# Antibody Fv variants against a Rubisco small subunit

The target was ribulose bisphosphate carboxylase small subunit 1 from Hydrogenovibrio marinus: MSQELDYPSSLSAPTSRKAETFSYLPKMTTDQIKAQVEYIISKGWNPAIEHSEPENAFSYYWYMWKLPMFGDTDANVVLAEVDACIKANPNNHVRLIGYDNYAQSQGANMLVKRGDM

The starting Fv was: VH: QVQLVESGGGVVRPGRSLRLSCAASGFTFRSYAMNWVRQAPGKGLEWVAYIRYEGSIKYYRDSVKGRFTISRDDSKNTLYLQMNSLRTEDTAVYYCARTIPLDSDDYLLTDAMDVWGLGTTVTVSS VL: DIVMTQSPLSLSVTPGEPASISCRSSQSLLNFWAQYELDWYLQKPGHSPQLLIYLASYRASGVPDRFSGSGSGTEYTLKISRVEAEDVGVYYCMQIYRFPMTFGQGTKLEIK

In silico complex, binder last:
Amino acid sequence: MSQELDYPSSLSAPTSRKAETFSYLPKMTTDQIKAQVEYIISKGWNPAIEHSEPENAFSYYWYMWKLPMFGDTDANVVLAEVDACIKANPNNHVRLIGYDNYAQSQGANMLVKRGDM
Amino acid sequence: QVQLVESGGGVVRPGRSLRLSCAASGFTFRSYAMNWVRQAPGKGLEWVAYIRYEGSIKYYRDSVKGRFTISRDDSKNTLYLQMNSLRTEDTAVYYCARTIPLDSDDYLLTDAMDVWGLGTTVTVSS
Amino acid sequence: DIVMTQSPLSLSVTPGEPASISCRSSQSLLNFWAQYELDWYLQKPGHSPQLLIYLASYRASGVPDRFSGSGSGTEYTLKISRVEAEDVGVYYCMQIYRFPMTFGQGTKLEIK
């Protein structure tokens, strides 16, 4: 676990995320992932990327890939961070989160890559 | 015009240190990932190290891990390679190279190296 | 580490004739985005390497259209439809799919 890249997220605690079995979720296509990134940015939410070993996805908080991307973030930068997270953690699940700071909630939370089991 | 210029090469004995620099101009340096690639005399290309644009994500080939440190100073548009505990097998021409820029129209994600410096020669011999 | 194997290691071509260089990887280079993370570089005599092809088939800026790349999985090919004198040098394939990034051995192209 990288210390600078794997900060545990307190916002990943809701049981609905831990109860979601990844075999039940449809795999997102590349175009769907790009569209969701653009949606998060269009809503003014702060994109964040989390990852977890498949064996730990139900029992523990996921690791945060760096910090949430605050401010006006370009979709290409978010996609480059998803790619960098995948490359650094090739066997892990990866999910994309859009934090809505003003509503104090996650506006979006989606699995973008299913890890190897 | 986009340009990368390496410096700091020289002849040193085994166990000594050198610091290579790569001065960048003609582009927004802080927005690009950077690489060092080396080529031993009469041999092929060998990737050495990578640093992302934010500077915190770094990768090394195993034979240099723990001895070499890649770093960047975005205020000076300069990439560095600190080479400690040099060995004869580190003898090579060292190139710096930047990644290809993101293509926002197609969202193509690649770390292909589109601009290379001229290289600086490091010779490690007794 | 992903091993990259080029063939041939040397070839001699009459100007105007086609040339083909193969590159094989020890594992698939298909990434999450359905792209093949394989580059081709040319190092002309006395020069730094230059990018020719990225993502297996995309030509870099300024590269003539007589250069084309193809392939998938573990098998990749660089083709030059009509070799010119300026094409002389050593051609390298490189995988950028996993760290450490690795090059093939190089293919030296000469003019007859």
């Amino acid at each position: 676990m990288s210390q600078e890249l794997d900060y545990p997220s307190s916002l990943s605690a809701p049981t609905s995320r831990k109860a979601e079995t990844f075999s039940y979720l449809p795999k997102m296509t590349t175009d769907q992932i790009k569209a969701q990134v653009e949606y998060i940015i269009s809503k003014g939410w702060n994109p964040a990327i989390e990852h977890s070993e498949p064996e730990n996805a139900f029992s523990y908080y996921w690791y945060m890939w760096k910090l949430p991307m605050f401010g006006d973030t370009d979709a290409n930068v978010v996609l480059a961070e998803v790619d960098a997270c995948i490359k650094a953690n090739p066997n892990n699940h990866v999910r994309l989160i859009g934090y809505d700071n003003y509503a104090q909630s996650q506006g979006a939370n989606m699995l973008v890559k299913r890890g190897d089991m | 015009q986009v340009q990368l210029v390496e410096s700091g090469g020289g002849v040193v004995r085994p166990g000594r240190s050198l610091r290579l620099s790569c001065a960048a101009s003609g582009f927004t340096f802080r927005s690009y990932a950077m690489n060092w690639v080396r080529q031993a005399p009469g041999k092929g290309l060998e990737w050495v190290a990578y640093i992302r644009y934010e500077g915190s994500i770094k990768y090394y080939r195993d034979s240099v891990k723990g001895r070499f440190t890649i770093s960047r100073d975005d205020s000076k548009n300069t990439l560095y390679l600190q080479m400690n505990s040099l060995r004869t097998e580190d003898t090579a021409v060292y190139y710096c190279a930047r990644t290809i820029p993101l293509d926002s129209d197609d969202y193509l994600l690649t770390d292909a190296m589109d601009v290379w410096g001229l290289g600086t020669t490091v010779t490690v011999s007794s | 580490d992903i091993v990259m194997t080029q063939s041939p290691l040397s070839l001699s071509v009459t100007p105007g004739e086609p040339a083909s260089i193969s590159c094989r990887s020890s594992q698939s280079l298909l990434n999450f985005w359905a792209q093949y993370e394989l580059d081709w570089y040319l190092q002309k005599p006395g020069h730094s390497p230059q990018l020719l092809i990225y993502l297996a088939s995309y030509r870099a800026s300024g590269v003539p259209d007589r250069f084309s790349g193809s392939g998938s999985g573990t098998e990749y090919t660089l083709k030059i439809s009509r070799v010119e004198a300026e094409d002389v040098g050593v051609y390298y394939c490189m995988q950028i799919y996993r760290f450490p990034m690795t090059f093939g051995q190089g293919t030296k192209l000469e003019i007859k």

The site centred on the target helix running through N76 to A88, which offered nonpolar L79 and A80 alongside charged E81, D83 and K87. A second helix supplied T30, I33 and K34, and loops added K27, W65 and K66.

Binder residues are marked VH or VL, unmarked residues belong to the target, and numbering is sequential along each chain. All structures and binding effects described here were computed, not measured. Each variant was built on and compared with the reference, the best design up to that point.

## CDR-H3 and CDR-L1 along the helices

The first variant carried VH Y107F in CDR-H3, where the tyrosine had rested against K34, A75, N76 and L79 and hydrogen-bonded to E38. Computed binding stayed about level, and the start remained the reference. The phenylalanine lay against T30 and L79, so its new packing may have balanced the lost hydrogen bond.

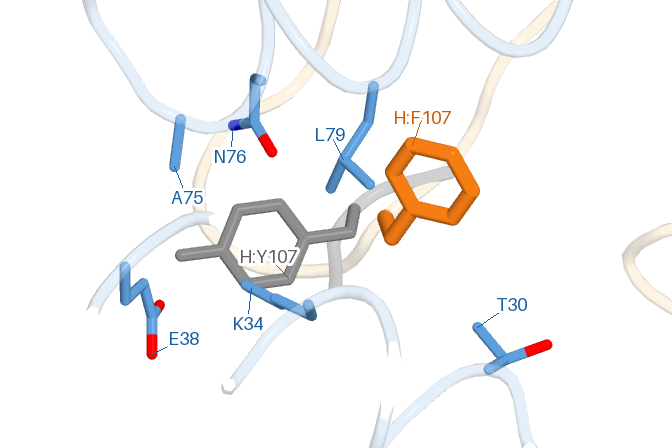
VH Y107F is shown with the old side chain gray, the new one orange, and target T30, K34, E38, A75, N76 and L79 blue. Each close-up shows one of several predicted models, with close polar atoms joined by dashes; a bond that most other predictions lack is treated as absent in the text.

VH Y107F was then paired with VL A34D, at a CDR-L1 alanine that had no consistent target contact. This variant ranked higher and became the reference. The aspartate formed a salt bridge with K27, while the phenylalanine met T30, N76 and L79. Since VH Y107F alone had been neutral, the new charge pair probably made the difference, at least with the phenylalanine present.

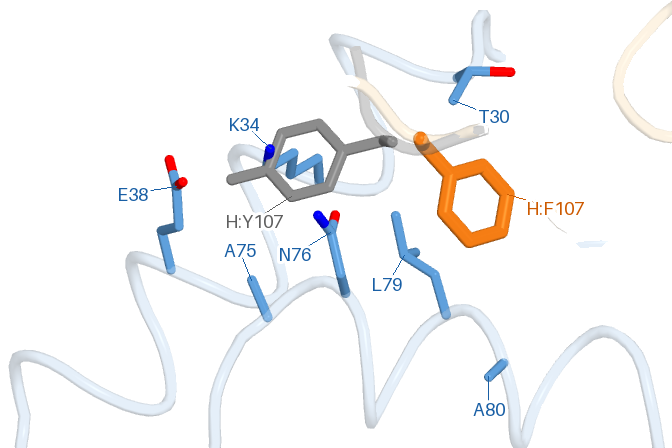
VH Y107F is shown among target T30, K34, E38, N76 and L79.

VH L109F enlarged a CDR-H3 leucine that sat against A80 and D83. The result was a poorer predicted binder and was set aside. The ring kept those contacts and reached L79, but VL W33 lost its own contact with L79, suggesting competition for that patch.

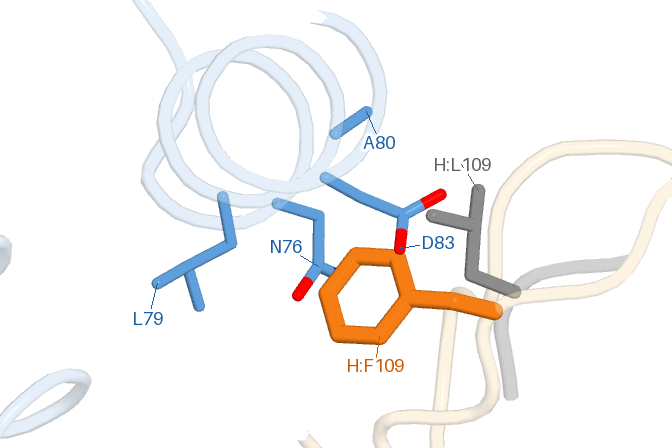
VH L109F appears beside target N76, L79, A80 and D83.

VH E54D/L109F repeated that mutation and shortened a CDR-H2 glutamate that had packed against K66 and formed a salt bridge with it. The pair ranked about level with the reference and was not kept. The aspartate preserved the bridge, though near acidic E81, the phenylalanine again reached L79, and VH S56 gained a hydrogen bond to K66. The shorter acid apparently offset the cost of the ring.

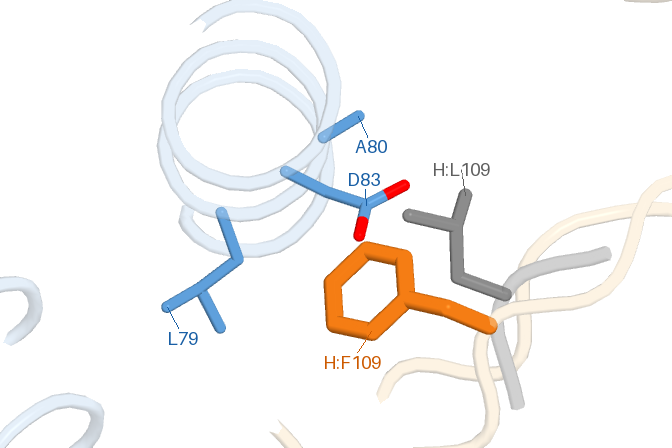
VH L109F is drawn with target L79, A80 and D83.

## The flanks near K87 and K66

VL R98F replaced a CDR-L3 arginine that only grazed P90. Computed binding went down, so the arginine stayed. The phenylalanine leaned on K87, while across the interface VH R52 lost its hydrogen bond to the A80 backbone and VH Y53 lost one to E81. A shift in the whole pose may have outweighed the new packing.

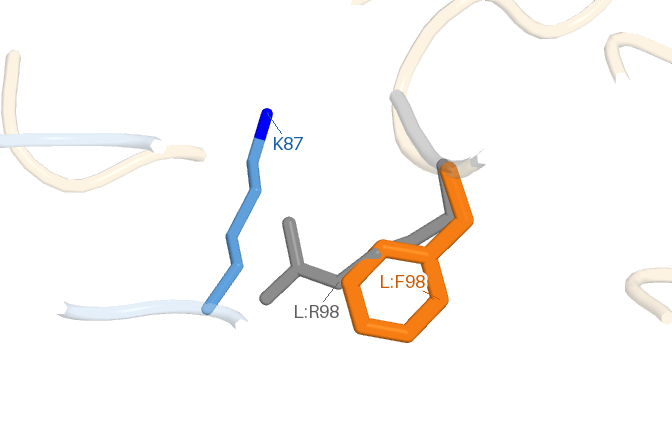
VL R98F is shown near target K87, with the old binder laid onto the new pose.

VH E54Y/L102F changed both the glutamate paired with K66 and a CDR-H3 leucine that touched N76. The variant was inferior by the score and was dropped. The tyrosine lay against P68 and F70, and the phenylalanine against N76 and L79. Losing the K66 salt bridge and the bond from VH R52 to A80 was a plausible cost, but the effects of the two mutations could not be separated.

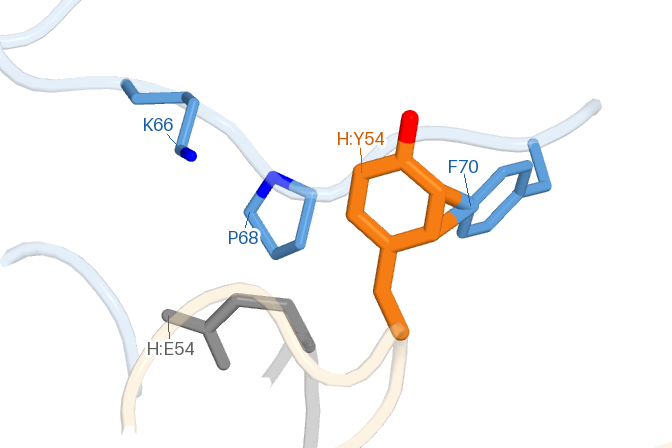
VH E54Y appears with target K66, P68 and F70.

## The helix face from N76 to K87

VH L102T put a small polar residue in place of the same leucine beside N76. It was probably a poorer predicted binder, and the leucine was retained. The threonine still touched N76, which exchanged a backbone hydrogen bond with VH D103 for a bond with VH S104. These contacts gave no clear reason for a decline.

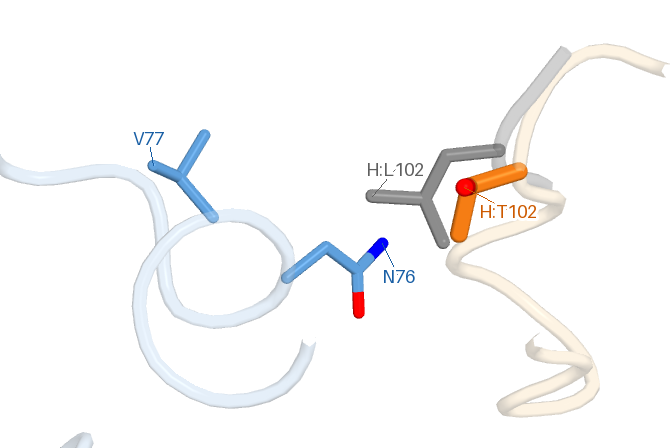
VH L102T is shown next to target N76 and V77.

VL W33N removed a CDR-L1 tryptophan that covered T30, L79, V82 and D83 and hydrogen-bonded to D83. Predicted affinity was essentially unchanged, and the reference stood. The asparagine merely brushed T30 and K34. CDR-H3 may have compensated, since VH L102 gained contact with A80 and VH F107 with K34 and A75.

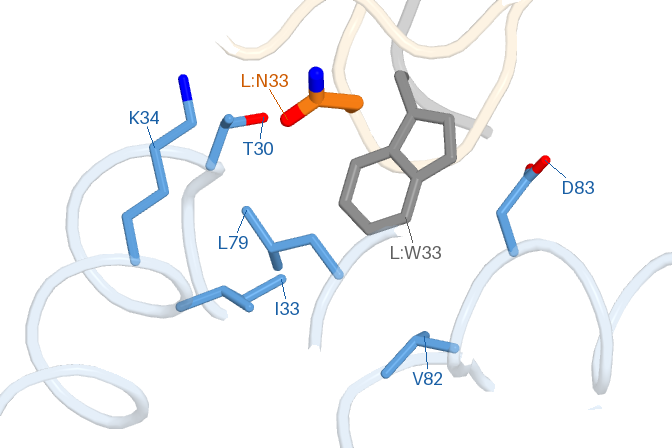
VL W33N is drawn among target T30, I33, K34, L79, V82 and D83.

VL I96T altered a CDR-L3 isoleucine in marginal contact with K87. The mutation was expected to enhance affinity and was carried into the reference. VL T96 made a backbone hydrogen bond to K87. The smaller, more polar side chain may have helped indirectly, by letting the loop settle beside the lysine.

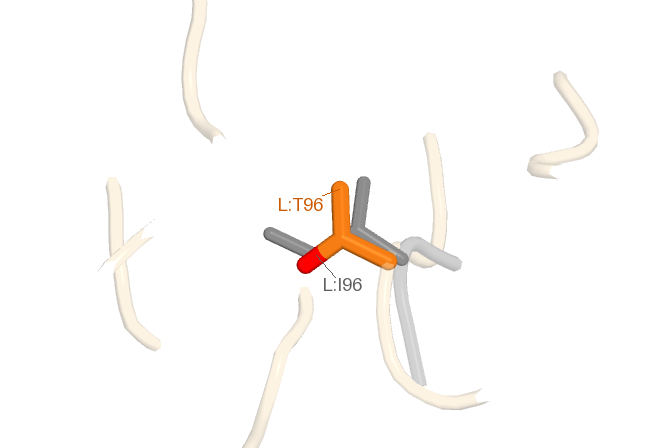
VL I96T is shown with no target residue near enough to be drawn.

## CDR-H2 and the CDR-H3 backbone

VH R52H was combined with VL Y97W. The CDR-H2 arginine, though close to positively charged K66, had formed a salt bridge with E81, hydrogen-bonded to the A80 backbone and touched A84; the tyrosine had only skimmed K87. Computed binding went down sharply, and neither mutation was kept. The histidine traded the arginine's contacts for a hydrogen bond to K66, while the tryptophan remained peripheral. Loss of the arginine was the likelier cause, although it was not tested alone.

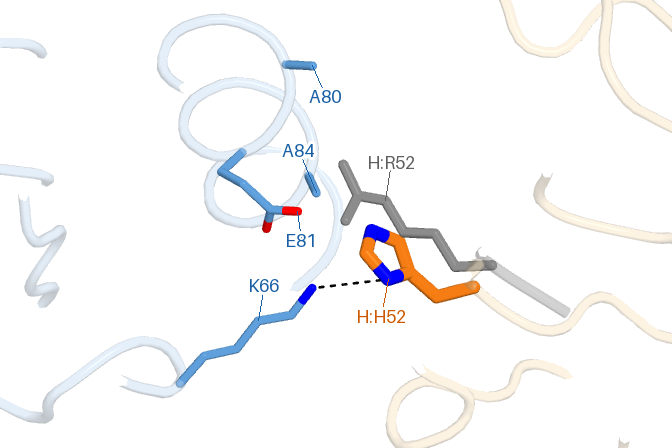
VH R52H appears with target K66, A80, E81 and A84.

VH D103S removed the charge from a CDR-H3 residue that made a backbone hydrogen bond to N76. The variant ranked slightly higher and became the reference. The serine kept that bond, VH D105 replaced VH S104 as another backbone partner of N76, and VH L102 reached A80. A small adjustment of the loop could account for the modest gain.

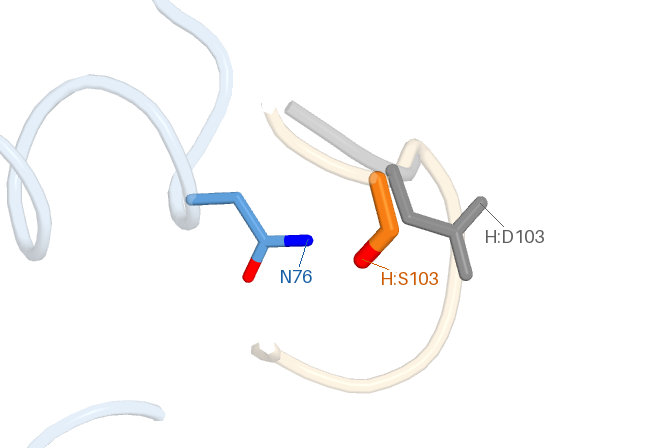
VH D103S is shown beside target N76.

VH I57M exchanged the CDR-H2 isoleucine lying against W65 for a more flexible nonpolar residue. The two designs were about equal by the score, so the isoleucine stayed. The methionine also lay against W65, suggesting that either side chain could serve this contact.

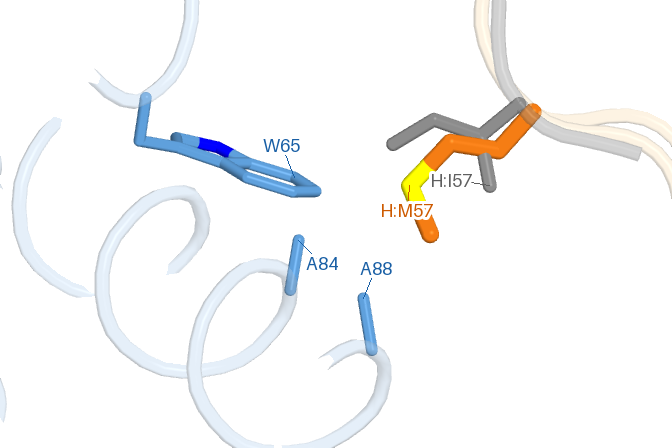
VH I57M is drawn with target W65, A84 and A88.

## The L79 patch and the charges around it

VH L102F was next paired with VL E37Y. The leucine had contacted N76, V77 and A80, and the CDR-L1 glutamate had formed a salt bridge with K87 while sitting near acidic D83. The variant ranked far lower and was discarded. Its pose was too uncertain for contacts to be read. Adding two bulky rings while removing a partner of K87 might have disrupted the fit, but neither mutation could be singled out.

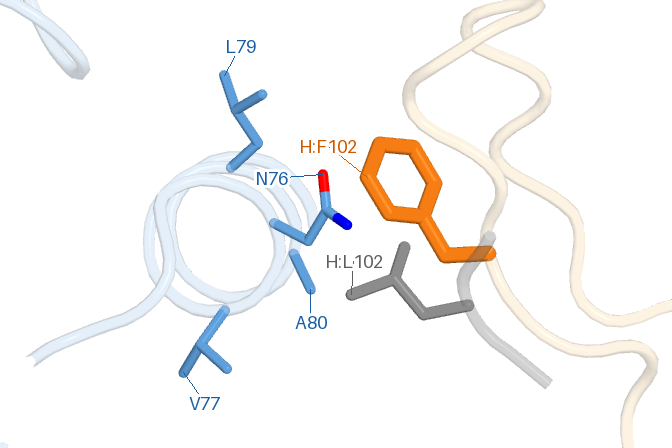
VH L102F appears with target N76, V77, L79 and A80.

VH F107Y restored the starting tyrosine where the phenylalanine now touched T30, N76, L79 and A80. This was expected to reduce affinity, and the phenylalanine was retained. The tyrosine regained its original contacts, including the hydrogen bond to E38, but VH E54 lost its salt bridge with K66 and VH L102 left A80. Because the two rings had been interchangeable in the starting design, the preference probably depended on the mutations adopted since.

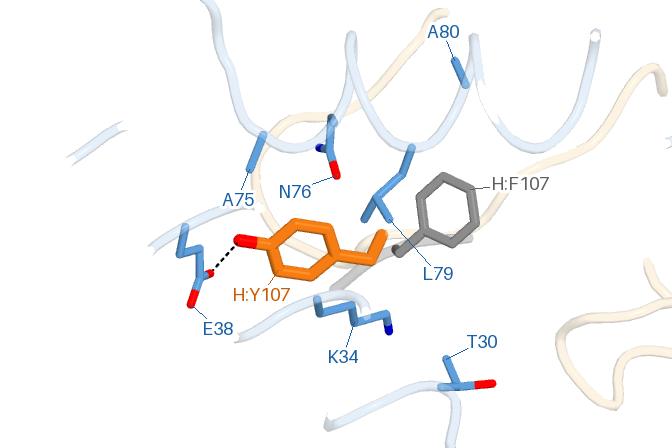
VH F107Y is shown among target T30, K34, E38, N76, L79 and A80.

VH R52K/F107V shrank that phenylalanine and substituted lysine for the arginine bonded to E81 and the A80 backbone. The variant was a far poorer predicted binder and was not adopted. The lysine touched only A84, and the valine met K34 and L79. Positive charge alone seemed unable to reproduce the arginine's bonding geometry, although losing the ring may also have contributed.

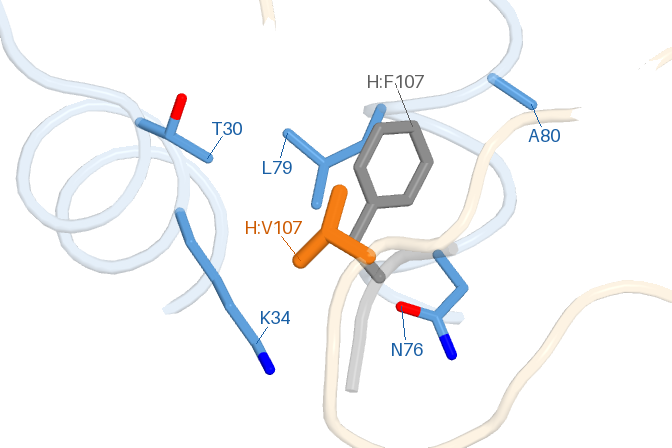
VH F107V is drawn with target T30, K34, N76, L79 and A80.

## The whole interface

The best design carried VH D103S/Y107F and VL A34D/I96T. It ranked far higher than the start, and its interface was predicted with moderate confidence.

Its sequence was: VH: QVQLVESGGGVVRPGRSLRLSCAASGFTFRSYAMNWVRQAPGKGLEWVAYIRYEGSIKYYRDSVKGRFTISRDDSKNTLYLQMNSLRTEDTAVYYCARTIPLSSDDFLLTDAMDVWGLGTTVTVSS VL: DIVMTQSPLSLSVTPGEPASISCRSSQSLLNFWDQYELDWYLQKPGHSPQLLIYLASYRASGVPDRFSGSGSGTEYTLKISRVEAEDVGVYYCMQTYRFPMTFGQGTKLEIK

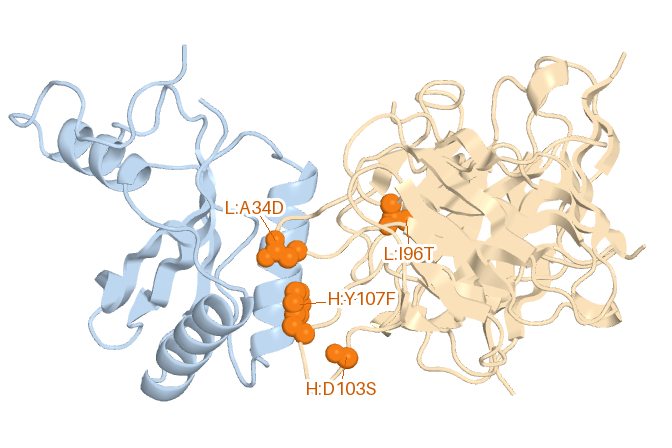
The whole complex is shown with the target pale blue, the binder pale orange, and side chains that differ from the start as orange spheres.

The predictions favored nonpolar packing around L79 and A80, bordered by complementary charges. The packing came from leucines at VH 102 and VH 109 and phenylalanine at VH 107. Acidic side chains suited the target's lysines: VL D34 for K27, an acid at VH 54 for K66, and VL E37 with VH D111 for K87. Arginine at VH 52 engaged both E81 and the A80 backbone. Small polar residues were preferred at VL 96 and, slightly, at VH 103, where the hydrogen bonds involved backbone. VH 57 accepted methionine, and VL 33 tolerated asparagine despite the tryptophan's broad footprint.

The predictions argued against adding aromatic bulk at VL 98 or, on its own, at VH 109, and probably against threonine at VH 102. The largest predicted losses came in variants that replaced VH R52 or VL E37, so both appeared worth preserving, although each was changed only alongside another mutation.